User: What is the target?

Expert: It is LptC from Fusobacterium, the periplasmic protein of the ABC transporter that exports lipopolysaccharide.

User: Here is the target sequence: MEKIKYFLLFLIINLITFGKSIDSIKDITFEVEEKLYMNNDTKKSEYVIKYIKPDFIRKEVLKPELNKGEIYIYSEGKKIVYLPLFDQISEENIVNGEDNTLESLNYIMKEKELKDGEMTLKNGITLKLEKLKKVSGYTLPESLTIYDGKIKVASLKIKNYRIDSNLNREELALHD

And the starting 63-residue minibinder: NDELKEELRRLARELLRSKNDDLSEEEMEKIASEVEKIMKKNGYDEDEAEYILEKLFRIIKRR

Co-folded model of the target and the binder:
């Protein structure tokens, strides 16, 4: 009786102290405030990411006004783009390295646990996790900086996480 | 921003209607000049105009 009691308490304590695996998330929504560093310029944007495991990513631009309402969908090796200024939908080729931010966010979604400090992706992209936040038992980034080699290419602030909200690919897809 | 949308959508519809899959350098220069005029008129800089032009050419080439 007493040995079983302490064993069960030990198991409960260990279960409570272990975070959930990020790669177990079925879908996730969050808002990104992005700064891109380009030569002597900084470009700011805001957008919503919706991710559905294993390969569906939808980005909808909120700012700046010129880009507001642009939708980028990555699914099944395809990229589909809606440009509201032209009211046109087009399929585009995916170019490796064209969006280091989306590659970094996709990498994070496939991890089990985020660790403090830096993580290096393929092709020399490094993520510096500046601040982490606990959301529904997951440890997720609240802010991070992206480097290409030693060059800072982006900084992100991430907020308004929604996890496992039963997102539907068909409802999120672009039609026509 | 409604004027910008109207002008760019009009341009895109005209170009898509033409059914010209291959644009000559002269045609591309005319399109670029028109996009730059529209963008400048609406208070956008050269980099923003270049972005819009790049997207327009991707639409035309993929129709």
């Amino acid at each position: 009786m007493e040995k079983i009691k302490y064993f069960l308490l030990f198991l409960i304590i260990n279960l409570i102290t272990f975070g959930k695996s990020i790669d177990s998330i079925k879908d996730i929504t969050f808002e990104v405030e992005e700064k891109l560093y380009m030569n002597n310029d900084t470009k700011k944007s805001e957008y919503v990411i919706k991710y559905i495991k294993p390969d569906f990513i939808r980005k909808e631009v909120l700012k700046p006004e010129l880009n507001k309402g642009e939708i980028y969908i990555y699914s099944e090796g395809k990229k589909i783009v809606y440009l509201p200024l032209f009211d046109q939908i087009s399929e585009e080729n995916i170019v490796n390295g064209e969006d280091n931010t989306l590659e970094s966010l996709n990498y994070i979604m496939k991890e089990k646990e985020l660790k403090d400090g830096e993580m290096t992706l393929k092709n020399g992209i490094t993520l510096k996790l500046e601040k982490l936040k606990k959301v529904s038992g997951y440890t997720l980034p609240e802010s991070l900086t992206i480097y290409d080699g030693k060059i800072k290419v982006a900084s992100l602030k991430i907020k308004n996480y929604r996890i496992d909200s039963n997102l539907n690919r068909e409802e999120l897809a672009l039609h026509d | 921003n409604d004027e910008l949308k109207e002008e760019l959508r009009r341009l895109a519809r005209e170009l898509l209607r033409s059914k010209n899959d291959d644009l000559s350098e002269e045609e591309m220069e005319k399109i670029a000049s028109e996009v730059e005029k529209i963008m400048k008129k609406n208070g956008y800089d050269e980099d923003e105009a270049e972005y819009i032009l790049e997207k327009l050419f991707r639409i035309i080439k993929r129709r």

Where do they meet?

Expert: The site centers on the target's P84-L85-F86 loop, flanked by strands carrying L83, D87, Q88 and, further along, E91 and E92. Helical L66 and N67 and strand residue E70 also take part. All structures and outcomes here come from computer prediction, not experiment.

User: I'll number mutations along the binder and compare each mutant with the incumbent, the best design so far. L8, in helix 1, rests against the target's L85 and F86. With L8I, does the predicted hold change?

Expert: Yes, it is predicted to loosen. I8 touches the same pair, and binder R9 adds a hydrogen bond to the target's L85 backbone. Isoleucine branches closer to the backbone, which may fit less well.

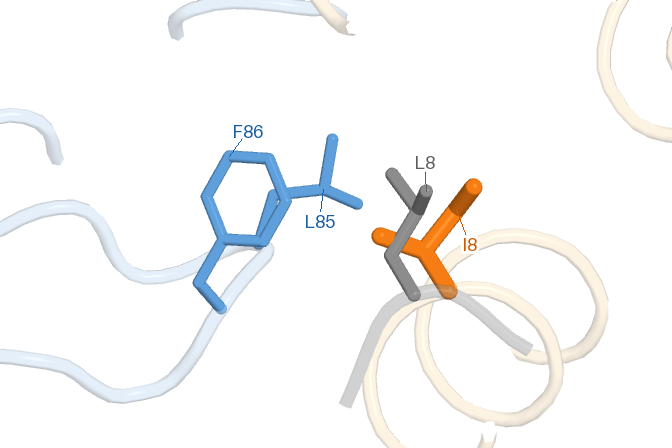
L8I beside target L85 and F86, with the old side chain gray, the new one orange and target residues blue. Only one of the repeated predictions is pictured each time, with dashes for its possible hydrogen bonds; a bond that most other predictions lack is treated as absent in the text.

User: Would L8V, at that same contact, hurt the modelled grip?

Expert: Yes, predicted binding weakens. V8 keeps both partners, and R9 gains the same bond. Both replacements are beta-branched, suggesting that leucine's shape matters beyond its greasiness.

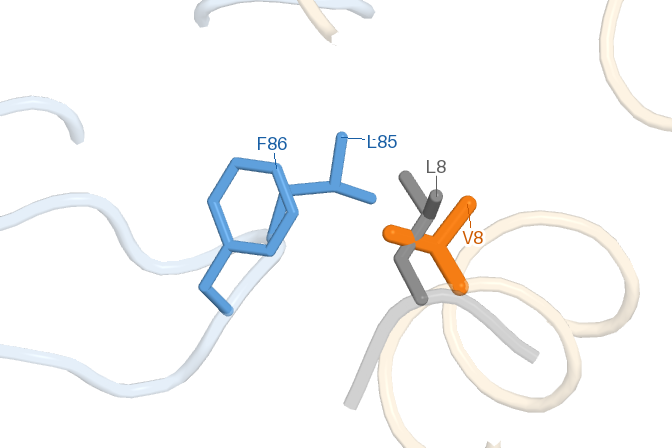
L8V with target L85 and F86.

User: L4, also in helix 1, leans on target L85. Is predicted binding lost with L4Y?

Expert: Yes, it declines in the prediction. Y4 only grazes the target's L66 and L85, although R9 gains contact and a backbone bond with L85. The ring probably nestles less well than leucine.

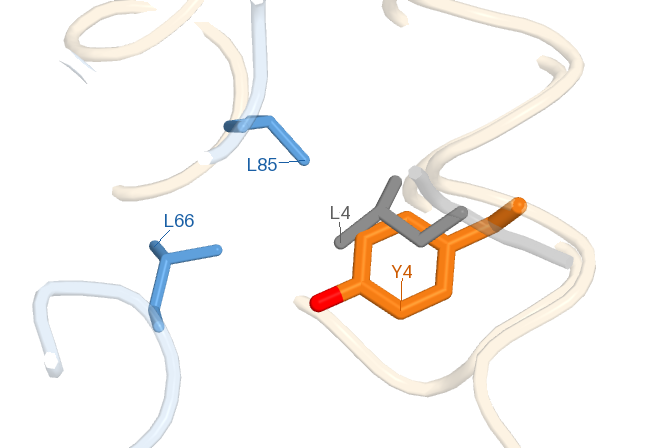
L4Y with target L66 and L85.

User: R62, in helix 3, lies against target E91 and E92 and hydrogen-bonds to E91's backbone. Does R62H hold on any differently?

Expert: Not really; predicted binding is about the same. H62 touches only E92, so the bond to E91 appears dispensable. The incumbent stays.

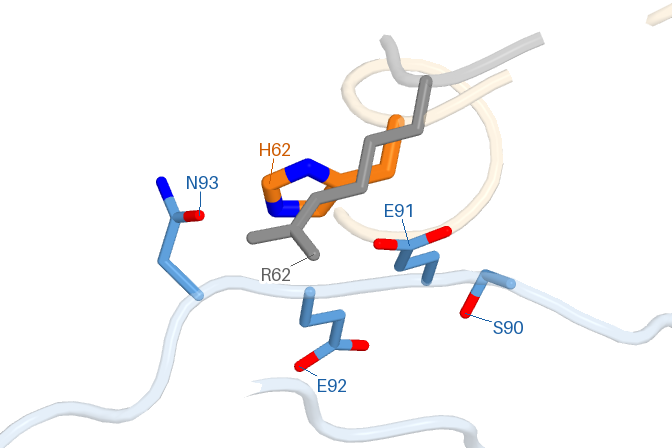
R62H with target S90, E91, E92 and N93.

User: R9, in helix 1, hydrogen-bonds to the target's P84 backbone and lies across F86 and D87. Would R9M hurt the grip?

Expert: Yes, weaker binding is expected. M9 still meets F86 and D87, and its backbone bonds to L85's, but the P84 bond disappears. Methionine seems to mimic arginine's stalk without replacing its charged, hydrogen-bonding tip.

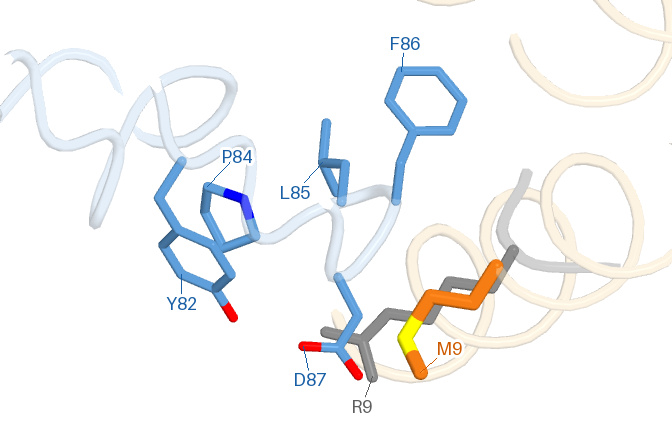
R9M with target P84, L85, F86 and D87.

User: Take R9E, R58F and R62Y together. Besides the R9 and R62 contacts, this alters helix 3's R58, which forms a salt bridge with target E92 and sits near the like-charged K79. Is binding lost?

Expert: Yes, computed binding falls. E9 loses the P84 bond and brings negative charge near D87. F58 touches E92 without a salt bridge, Y62 skims E91, and binder Y51 settles against target N67. Removing arginines from an acidic surface plausibly costs something, but no mutation can be singled out.

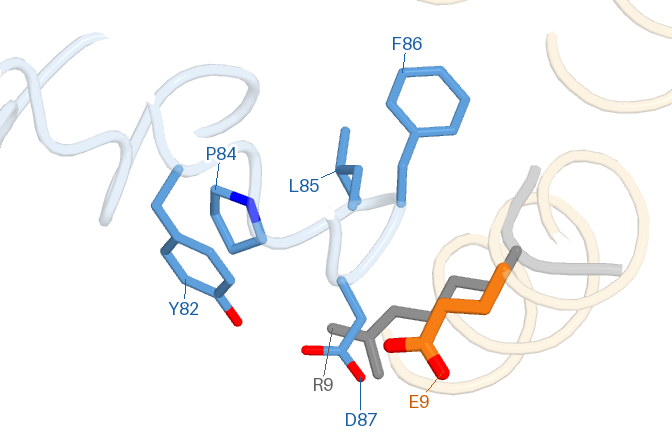
R9E with target P84, L85, F86 and D87.

User: In helix 3, Y51 hydrogen-bonds to target N67 and E70, L56 touches F86, and R62 meets E91 and E92. Does combining Y51F, L56K and R62F change the hold?

Expert: Yes, the predicted hold is far weaker. No reliable bound arrangement emerges, so the new contacts are unknown. Losing the tyrosine hydroxyl or putting a charge beside F86 could contribute.

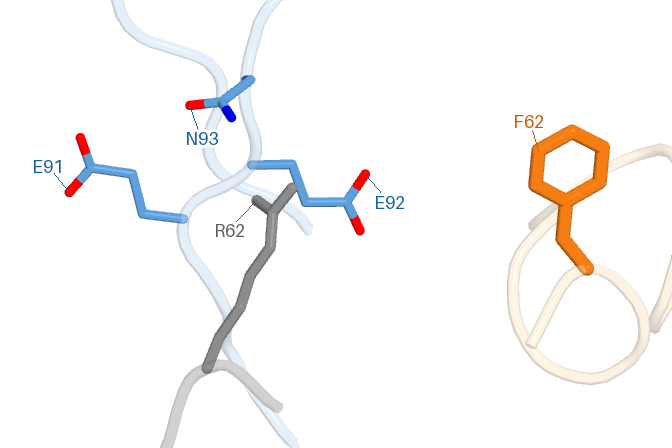
R62F, laid onto the incumbent's pose, with target E91, E92 and N93.

User: Back to R9 and its contacts with target P84, F86 and D87. Would R9Y hurt the grip?

Expert: Yes, predicted binding drops sharply. Y9 touches F86 and D87 but, like methionine, lacks the P84 bond. Its stiff ring may also adapt poorly to the loop.

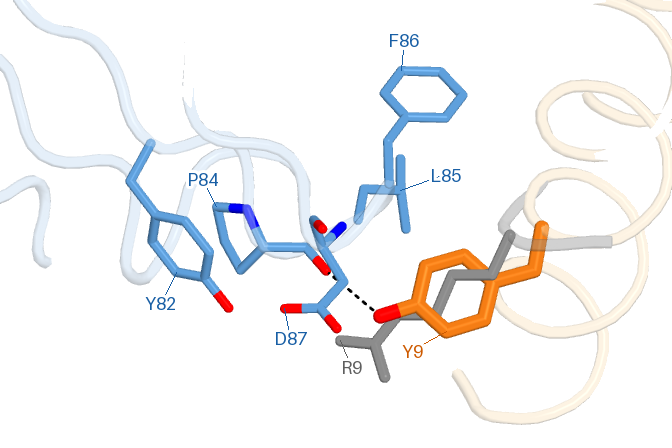
R9Y with target P84, L85, F86 and D87.

User: Is binding lost with R62N, where arginine meets target E91 and E92?

Expert: No, the prediction shows a gain, and this mutant becomes the incumbent. N62 merely brushes both glutamates, while binder Y51 now rests on target N67. As with histidine, arginine proves unnecessary, but the contacts don't clearly explain the improvement.

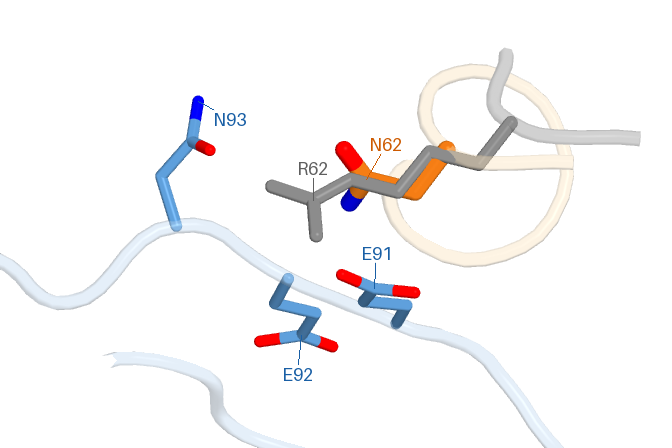
R62N with target E91, E92 and N93.

User: R9 grips the target's loop, helix 3's K55 touches L83, and L56 touches F86. Do R9V, K55S and L56V together alter the hold?

Expert: Yes, it is predicted to be much worse, with no dependable placement of the binder. Shortening all these side chains may leave the loop poorly covered, though their separate effects are unknown.

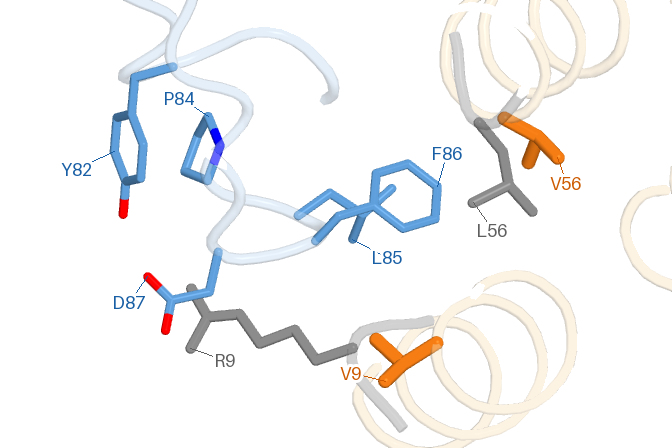
R9V and L56V with target P84, L85, F86 and D87.

User: A12 in helix 1 touches target F86, I52 in helix 3 touches L66, L85 and F86, and K55 touches L83. Would A12L, I52V and K55Q together hurt the grip?

Expert: No, the modelled grip improves, and the new incumbent carries all three alongside N62. L12 reaches F86 and Q88, while binder L16 leaves Q88. V52 keeps L66 and F86, and Q55 keeps L83. R9 adds the L85 backbone bond, and binder D47 comes near the like-charged target D41. Packing around F86 may be better balanced, but the credit belongs to the set.

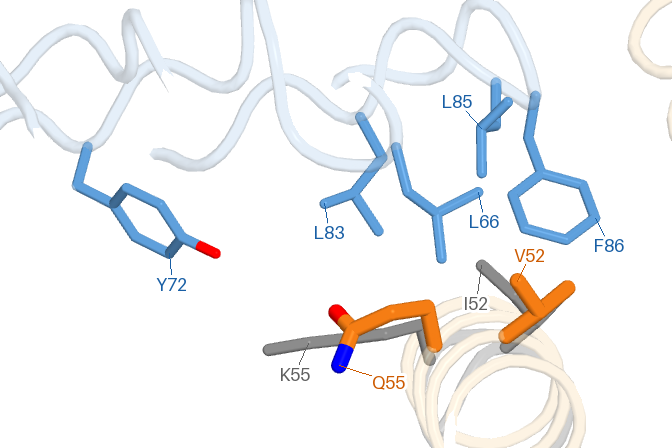
I52V and K55Q with target L66, Y72, L83, L85 and F86.

User: L12 now meets target F86 and Q88, L56 meets F86, and helix 3's I59 meets L83, F86 and Q88. Is binding lost with L12Q, L56K and I59F?

Expert: Yes, predicted binding declines steeply, and the complex has no trustworthy pose. Polar groups and a bulky ring probably disrupt the hydrophobic pocket around F86. L56K appears in both this and an earlier large loss, but never alone.

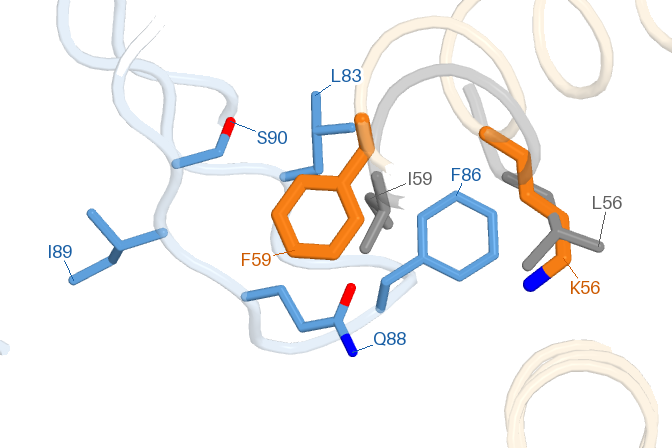
I59F and L56K with target L83, F86, Q88, I89 and S90.

User: Does I59V alone, at that contact with target L83, F86 and Q88, change the hold?

Expert: Not really; the prediction is much as before. V59 keeps F86 and Q88 but loses L83, and binder V52 slips off F86. A slightly smaller hydrophobe seems tolerable, though the incumbent retains I59.

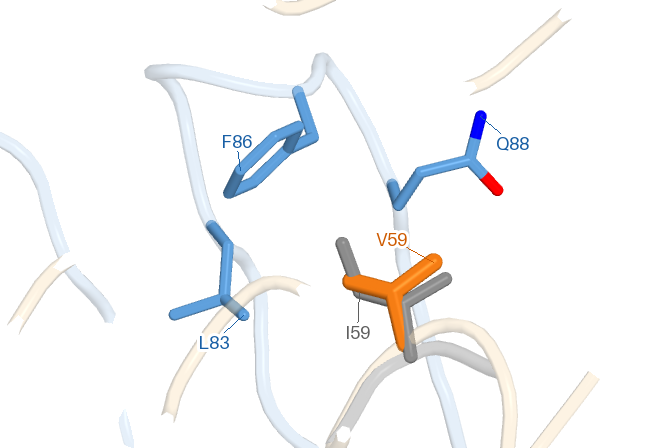
I59V with target L83, F86 and Q88.

User: R9 now bonds to the target's P84 and L85 backbones, Y51 bonds to N67 and E70, and L56 touches F86. Would R9I, Y51L and L56F hurt the grip?

Expert: Yes, binding is computed to weaken greatly. I9 keeps only F86, L51 moves to target P64, and F56 still meets F86. The vanished hydrogen bonds are a plausible cause, though the mutations can't be separated.

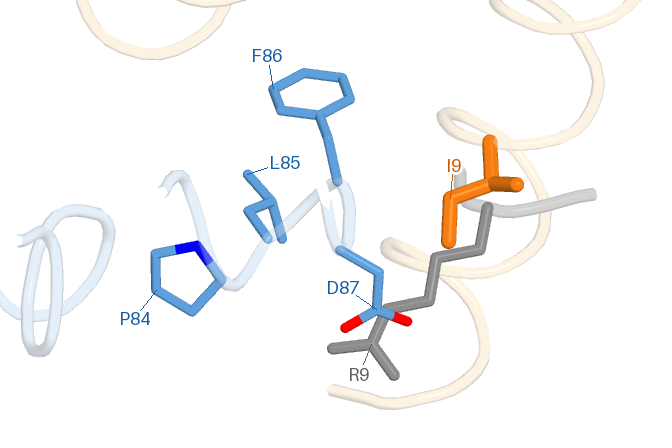
R9I with target P84, L85, F86 and D87.

User: Y51 rests on target N67 as well as bonding to it and E70. Is binding lost with Y51E?

Expert: No, predicted binding rises, making this the incumbent. E51 keeps a hydrogen bond to N67, despite lying near negative E70. Binder Q55 now bonds to E70 and touches F86, while R58 loses packing against E92 but keeps its salt bridge. Removing the ring may let Q55 settle in.

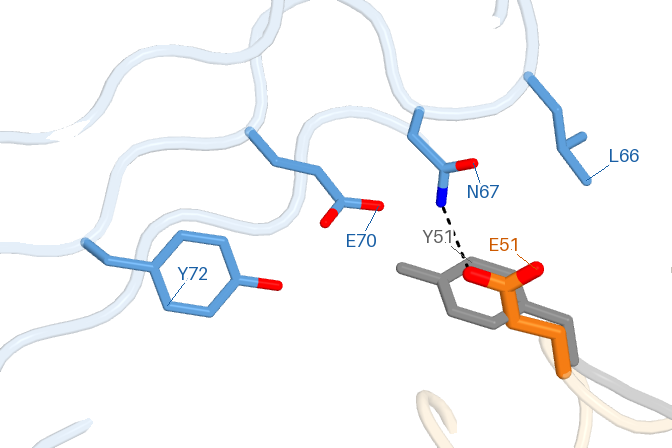
Y51E with target L66, N67, E70 and Y72.

User: M39, in helix 2, touches target L66. Does M39L hold on differently?

Expert: Not really; the expected hold is similar. L39 has only a glancing contact with L66, while binder V52 picks up target L85, perhaps compensating. M39 stays.

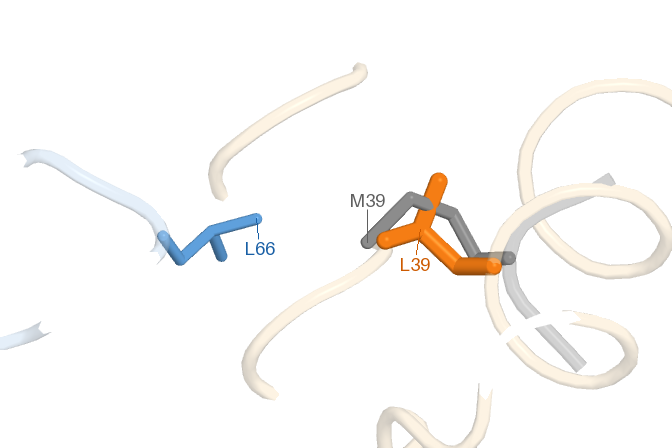
M39L with target L66.

User: Which design is best overall?

Expert: The one carrying A12L, Y51E, I52V, K55Q and R62N. It has a confidently modelled interface and is predicted to bind far better than the start.

Its sequence is: NDELKEELRRLLRELLRSKNDDLSEEEMEKIASEVEKIMKKNGYDEDEAEEVLEQLFRIIKNR

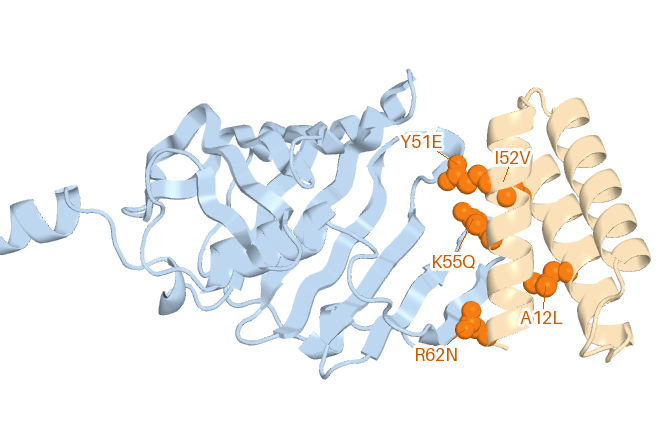
The final complex, with the target pale blue, the binder pale orange and side chains that differ from the start as orange spheres.

User: What does this target want from a binder?

Expert: The predictions favor aliphatic packing around the target's L85 and F86, supplied by binder L4, L8, L12, V52, L56 and I59. Leucine is preferred at 4 and 8, while 59 tolerates valine. L12 and V52 are supported only as a set with Q55. Binder M39, Y44 and E48 cover target L66.

Around that core, they favor arginine at binder position 9 to bond to the loop's backbone, and polar E51 and Q55 to engage target N67 and E70. Binder R58 pairs with target E92, though it is never tested alone, and asparagine does best at 62.

They argue against beta-branching at 8, tyrosine at 4 and replacing R9. More tentatively, since the evidence comes from combined mutations, avoid polar or charged residues at 12 and 56, and nonpolar ones at 51.